A surface that mixes nonpolar side chains with polar and charged ones poses a double problem: a binder must cover the greasy groups without stranding the others away from water. The site here, formed by helical, loop and strand residues of the Activator of Hsp90 ATPase homologue 1/2-like C-terminal domain-containing protein from Aeromicrobium, was such a surface. All structures, and every verdict on whether a swap helped, hurt or left binding alone, came from computation rather than measurement.

Target sequence: MDVQLVIDIHRHLDASRDRVYRAFVDEHELTEWFGPFAAFVVPGTLSIDVRPGGHRTLTMATYSGSMSWTVDTTYTEVVENERLVGQEQVTGIPAFEGAPPFTVSLGFFDEKGGTRVELRAGPCPREAEATSRDFWMQSFSKLDSLLARHDRT

Starting minibinder, 64 residues: DREFRRLLRRIYSMFGFSNADDFFDFLLDLSPENFKAISDFLYRQLSADEARRFFRELRRRRRR

Co-folded model of the target and the binder:
Amino acid sequence: MDVQLVIDIHRHLDASRDRVYRAFVDEHELTEWFGPFAAFVVPGTLSIDVRPGGHRTLTMATYSGSMSWTVDTTYTEVVENERLVGQEQVTGIPAFEGAPPFTVSLGFFDEKGGTRVELRAGPCPREAEATSRDFWMQSFSKLDSLLARHDRT
Amino acid sequence: DREFRRLLRRIYSMFGFSNADDFFDFLLDLSPENFKAISDFLYRQLSADEARRFFRELRRRRRR
């Protein structure tokens, strides 16, 4: 009966809330970490307007050339340094074909001198769960690396 | 062995590859920064034994 799932990931990052939040809303930084290790944001395709009713769109492609897909988000809640919520639509991945937009919620909380990011995404098709979970886990690992580079002074 | 081949398939599939050779070629072409990031990710995903076996194979392939 249940054909859709919710992904719930909590990640500690060794940076302040405002620094972590900026990585999610800054056009230049977002292209450095968003997505799996073997994919990249296609140059020139990122557009981002972080406000209630604003949009984010981007196209990703694998380095192998095997896949390309588009991620479209309409923001519904924006609380600076605290919370981002939007409706996300994924186009170009078979597991998401025909699926309605789903909610992506991000919470940013102080934790032991850094930030806990709480991601909740869904409901999404059961077939898409592993892919979506792998996407965010890999993205967070790339973000962790990006934040470590920026703290060197 | 068969268990190790299953481990390799699990790993390269996480990154969207269909075979080990293409995956190891991708790893060998990474910048040091990106290699560190993917290594840290793998240490989070794998048991100590799995990680030891995987990185032993990567070192072997680097000598080719």

Each mutant was built on and compared with the best design so far, called the template. Swaps always refer to the binder. The starting design, which was the first template, could not be placed on the target with confidence.

F17L weakened predicted binding. It exchanged an aromatic ring for a smaller aliphatic side chain in the loop after helix 1. Neither version docked reliably, so no contact could account for the loss.

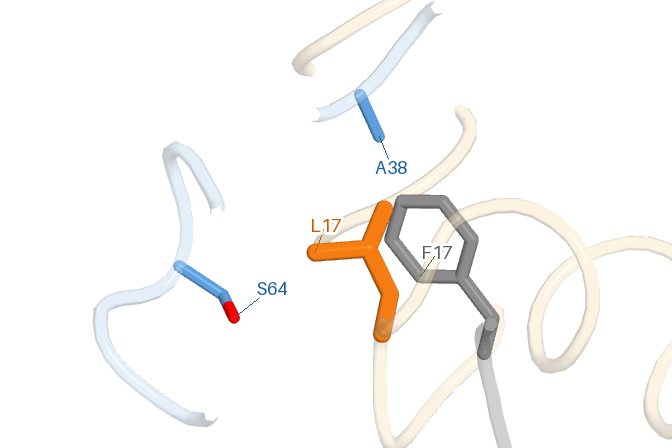
The F17L swap with target A38 and S64, showing the old side chain in gray, the new one in orange and target residues in blue. In every panel, a dashed line is a polar contact in that particular model; only those that persist from model to model count as bonds in the text.

Predicted affinity was lower for A37R/F41Y/R44M. These helix 3 swaps moved a positive charge from position 44 to 37 and added a hydroxyl to the ring at 41. The placement stayed uncertain, and their effects could not be separated.

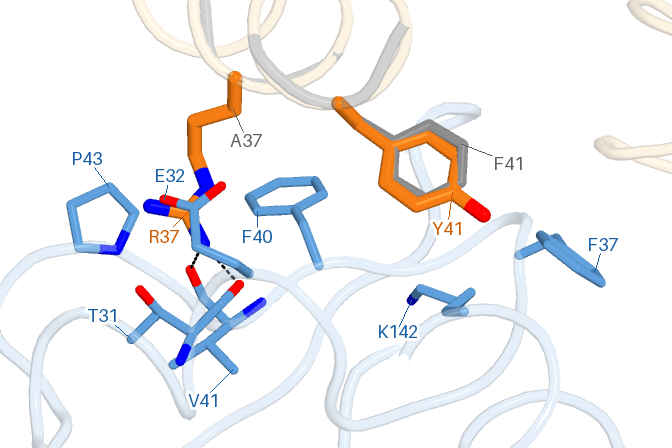
F41Y and A37R, with the old binder laid onto the new pose, shown with target residues including F37, F40 and K142.

F26L/F41Y/R44Q was predicted to diminish binding. It removed a ring from helix 2 and, in helix 3, introduced tyrosine and a neutral amide. F41Y had now appeared in two weaker mutants, but never alone and never in a dependable model of the complex.

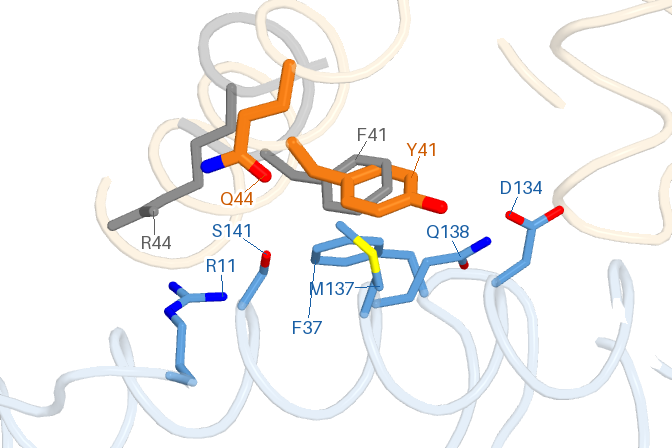
F41Y and R44Q with target R11, F37, D134, M137, Q138 and S141.

With F17M/F41D/R44K, predicted binding was weaker. Two phenylalanines gave way to a flexible thioether and a carboxylate, while position 44 stayed positive. The loss of nonpolar surface may have mattered, but there was no trustworthy pose to show it.

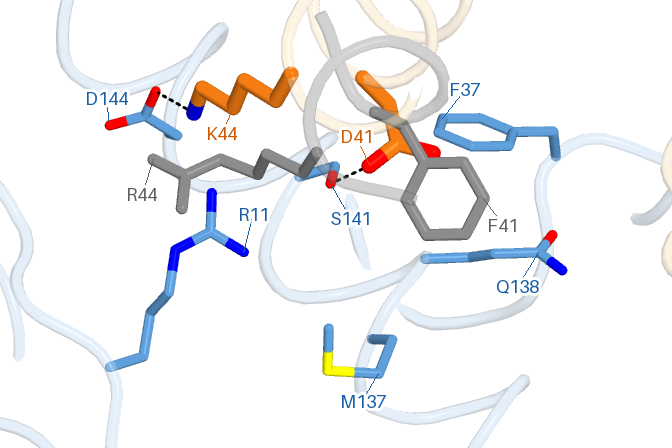
F41D and R44K with target R11, F37, M137, Q138, S141 and D144.

M14Q/E33Y/I38M left predicted affinity about the same. Helix 1 gained an amide, and helix 3 traded an acid for a ring and a branched side chain for a linear one. The binder still found no definite position, and the starting design remained the template.

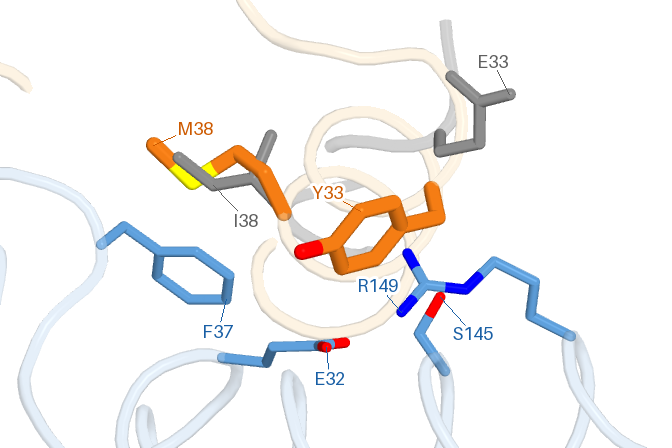
E33Y and I38M with target E32, F37, S145 and R149.

I38V was predicted to boost binding greatly. Removing one methylene group from helix 3 yielded a confident complex, with V38 resting against target F37, a loop residue. The shorter side chain may have let the helix settle closer to that ring than isoleucine allowed. The longer methionine had brought no such gain, although it was accompanied by other swaps. This mutant became the template.

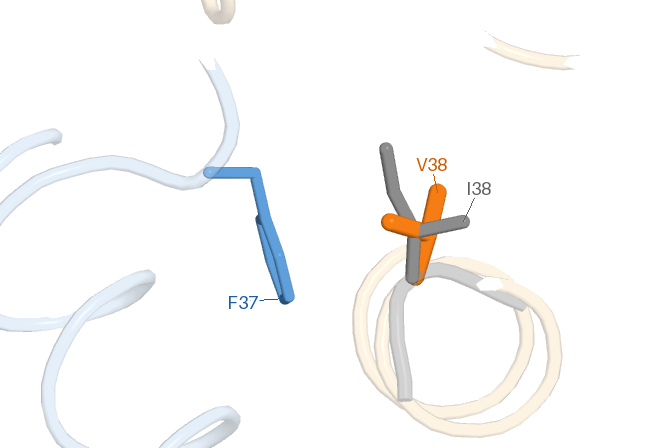
I38V with target F37.

S18Q/K36R/A37E raised predicted affinity. Loop position 18 and helix 3 position 36 made no lasting contact with the target before or after. Binder A37 had touched target F37, whereas E37 lay against target S145 and formed a salt bridge with target R149. Meanwhile, binder E33 lost its packing against R149. The new ion pair was a plausible source of the gain, though it was not tested alone. All three swaps were carried forward.

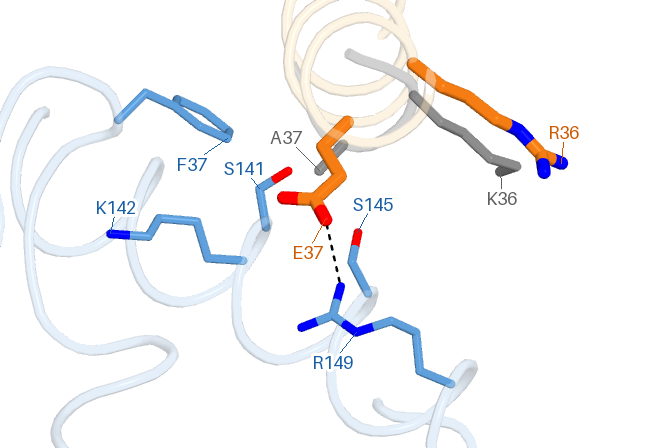
A37E and K36R with target F37, S141, K142, S145 and R149.

Predicted binding was far weaker for R44Y. In the template, R44 of helix 3 formed a hydrogen bond to target S141 while sitting close to the like charge of target R11. Tyrosine removed that apparent repulsion, yet the complex was no longer well defined. The reach and hydrogen bonding of arginine seemed to outweigh its electrostatic cost.

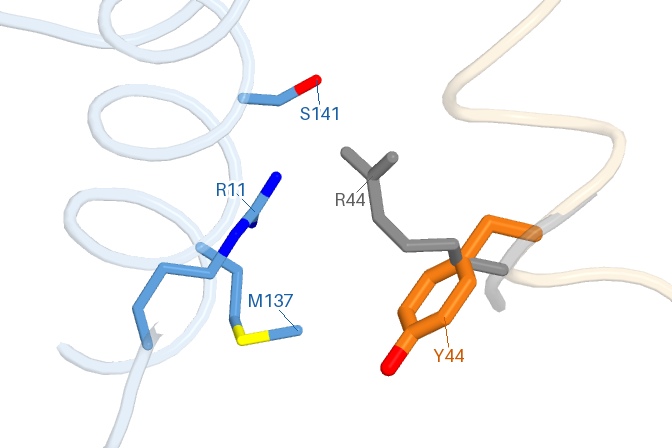
R44Y with target R11, M137 and S141.

M14E sharply lowered predicted affinity. M14, in helix 1, had packed against target D134 and made a backbone hydrogen bond to target Q138. With glutamate, the docking became unreliable. A backbone bond needs no particular side chain, so the likelier problem was an acid placed next to the acidic D134.

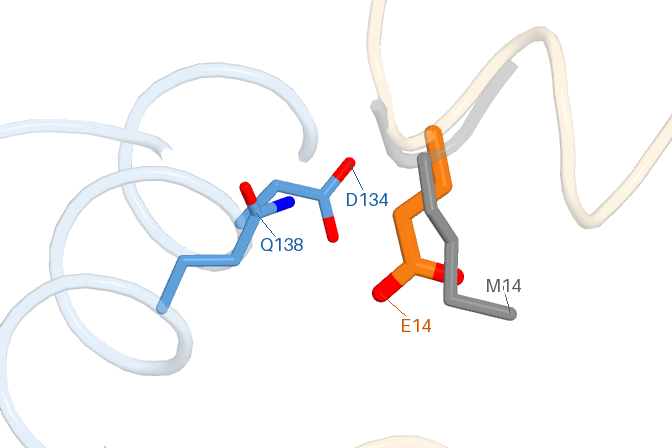
M14E, laid onto the earlier design's pose, with target D134 and Q138.

F41M was predicted to diminish binding severely. From helix 3, F41 had contacted target F37, M137, Q138 and S141, spanning loop and helical parts of the site. The methionine mutant had no settled position. Nonpolar character alone appeared insufficient here, perhaps because a flexible chain could not replace a broad, rigid ring.

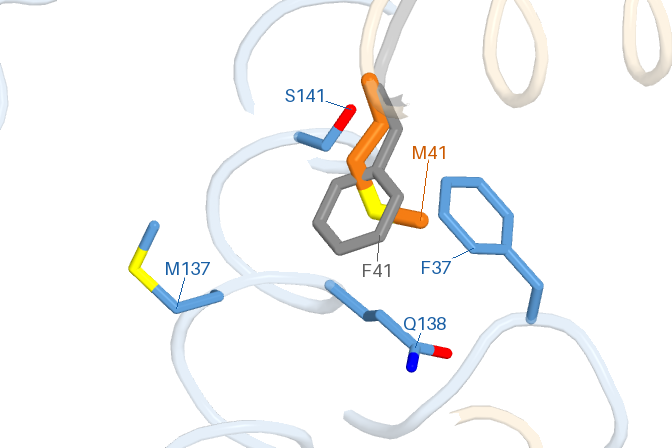
F41M, laid onto the earlier design's pose, with target F37, M137, Q138 and S141.

For F15L, predicted affinity was much lower. F15, in helix 1, had lain against both target F37 and Q138. Leucine kept the contact with F37 but lost the one with Q138, suggesting that the larger ring was needed to bridge the two.

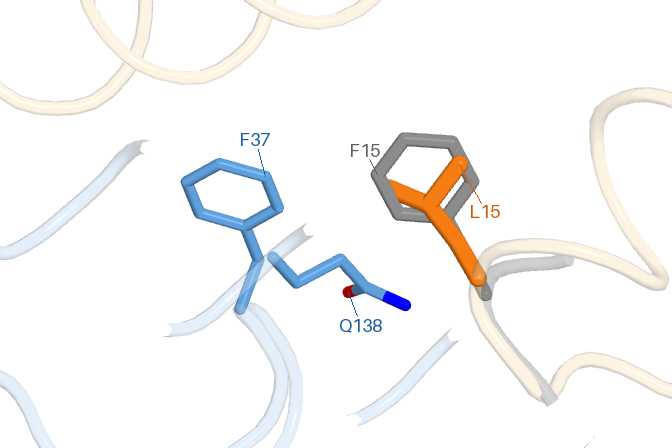
F15L with target F37 and Q138.

F15L/F26Y/E37I made predicted binding much weaker. Besides shrinking F15, it added a hydroxyl to F26 of helix 2, which had packed against target F37 and A38, and removed the carboxylate that paired with target R149. No reliable complex remained. Because F15L alone had caused a large loss, the cost of the other two swaps was unknown.

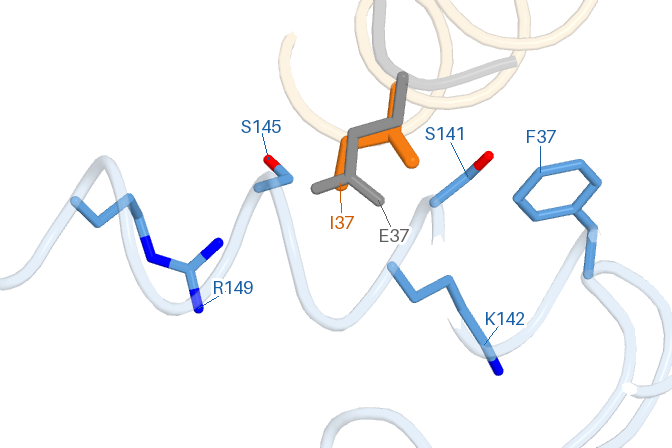
E37I with target F37, S141, K142, S145 and R149.

R44W gave far lower predicted affinity. Like tyrosine, tryptophan replaced the arginine that bonded to target S141 near R11, and it too left the binder without a clear placement. Together, these results suggested that a bulky, rigid ring suited this polar spot poorly.

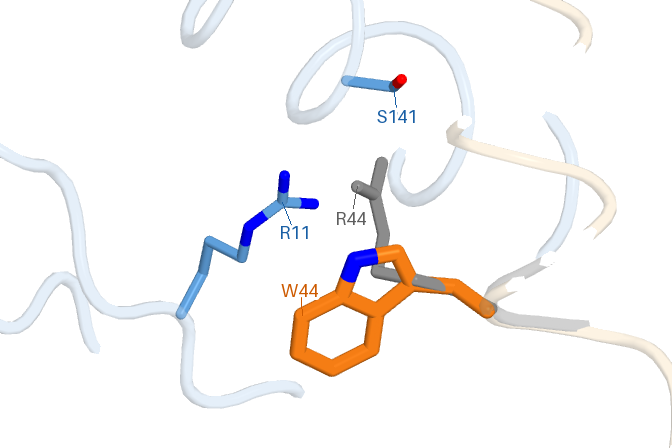
R44W, laid onto the earlier design's pose, with target R11 and S141.

F41R was predicted to diminish binding greatly. A charged side chain replaced the ring that had lain against target F37, M137, Q138 and S141, and confidence in the pose vanished. Burying a charge there was probably costly, but since neutral methionine had also fared badly, losing the ring may have been enough.

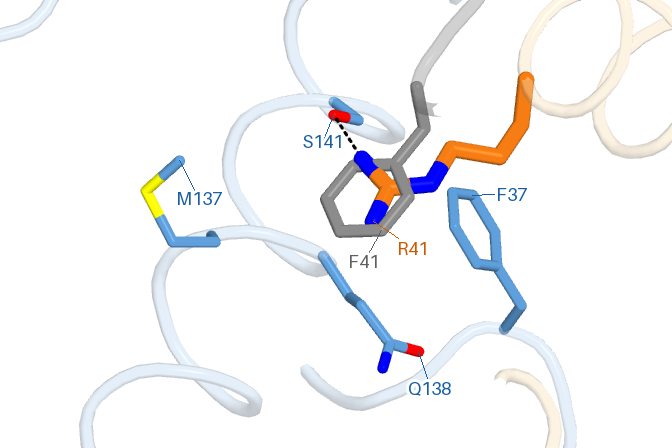
F41R with target F37, M137, Q138 and S141.

N34K strengthened predicted binding. Neither asparagine nor lysine at this helix 3 position touched the target consistently, so the contacts did not explain the gain. Lysine generally favors helices more than asparagine does, making an indirect effect possible. The swap was kept in the template.

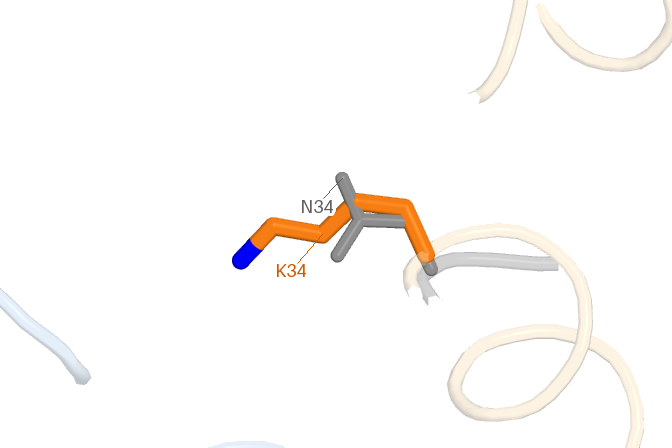
N34K, with no target residue close enough to be drawn.

With R53A, predicted affinity was essentially unchanged. This helix 4 position had no persistent contact with the target as either residue, consistent with its charge being dispensable. The swap was not retained.

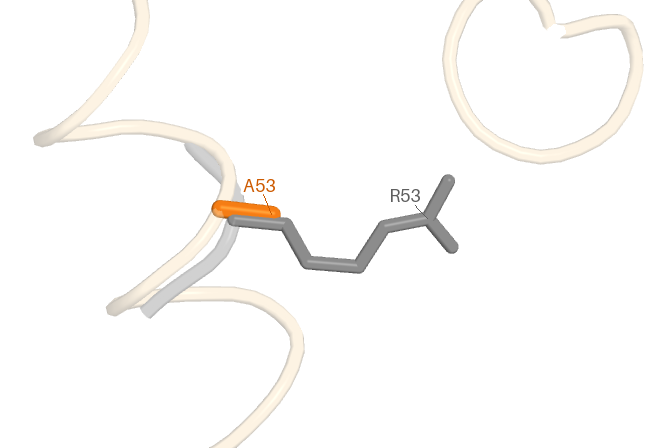
R53A, with no target residue close enough to be drawn.

S39A made little difference to predicted binding. Although next to V38 in helix 3, neither the serine nor the alanine engaged the target steadily, so the hydroxyl apparently contributed little. The template kept its serine.

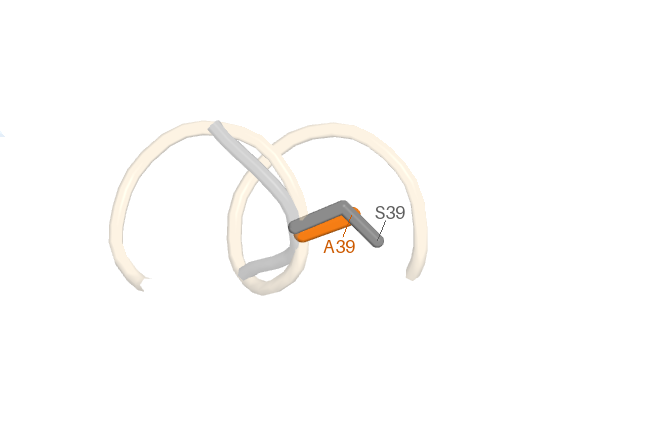
S39A, with no target residue close enough to be drawn.

The best design overall was S18Q/N34K/K36R/A37E/I38V, which had a confident interface and far stronger predicted binding than the starting design.

Final sequence: DREFRRLLRRIYSMFGFQNADDFFDFLLDLSPEKFREVSDFLYRQLSADEARRFFRELRRRRRR

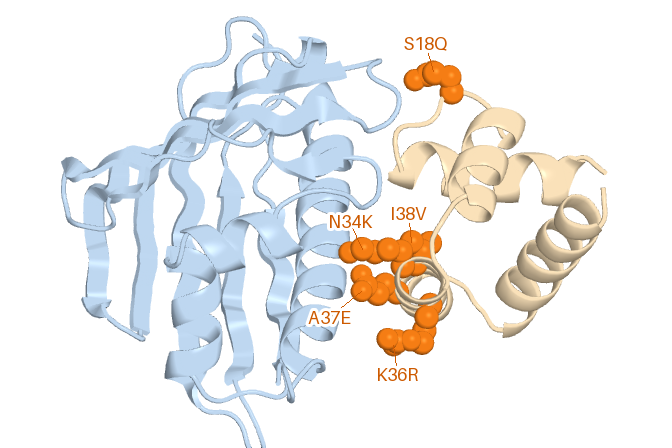
The whole final complex, with the target in pale blue, the binder in pale orange and side chains that differ from the start as orange spheres.

The predictions favored a nonpolar cluster around target F37, supplied by binder F15, F26, V38 and F41, with binder F17 joining F26 against target A38. Phenylalanine was preferred at 15 and 41, where the rings also reached target Q138, and the compact valine was preferred to isoleucine at 38. Around this cluster, the favored design had M14 making a backbone hydrogen bond to target Q138, R44 bonding to target S141, and both E33 and E37 forming salt bridges with target R149, although the value of each glutamate was not isolated. Lysine at 34 was favored without any steady contact. The swaps to avoid, according to the predictions, were leucine at 15, methionine or arginine at 41, an acid at 14 beside target D134, and large aromatic residues in place of R44.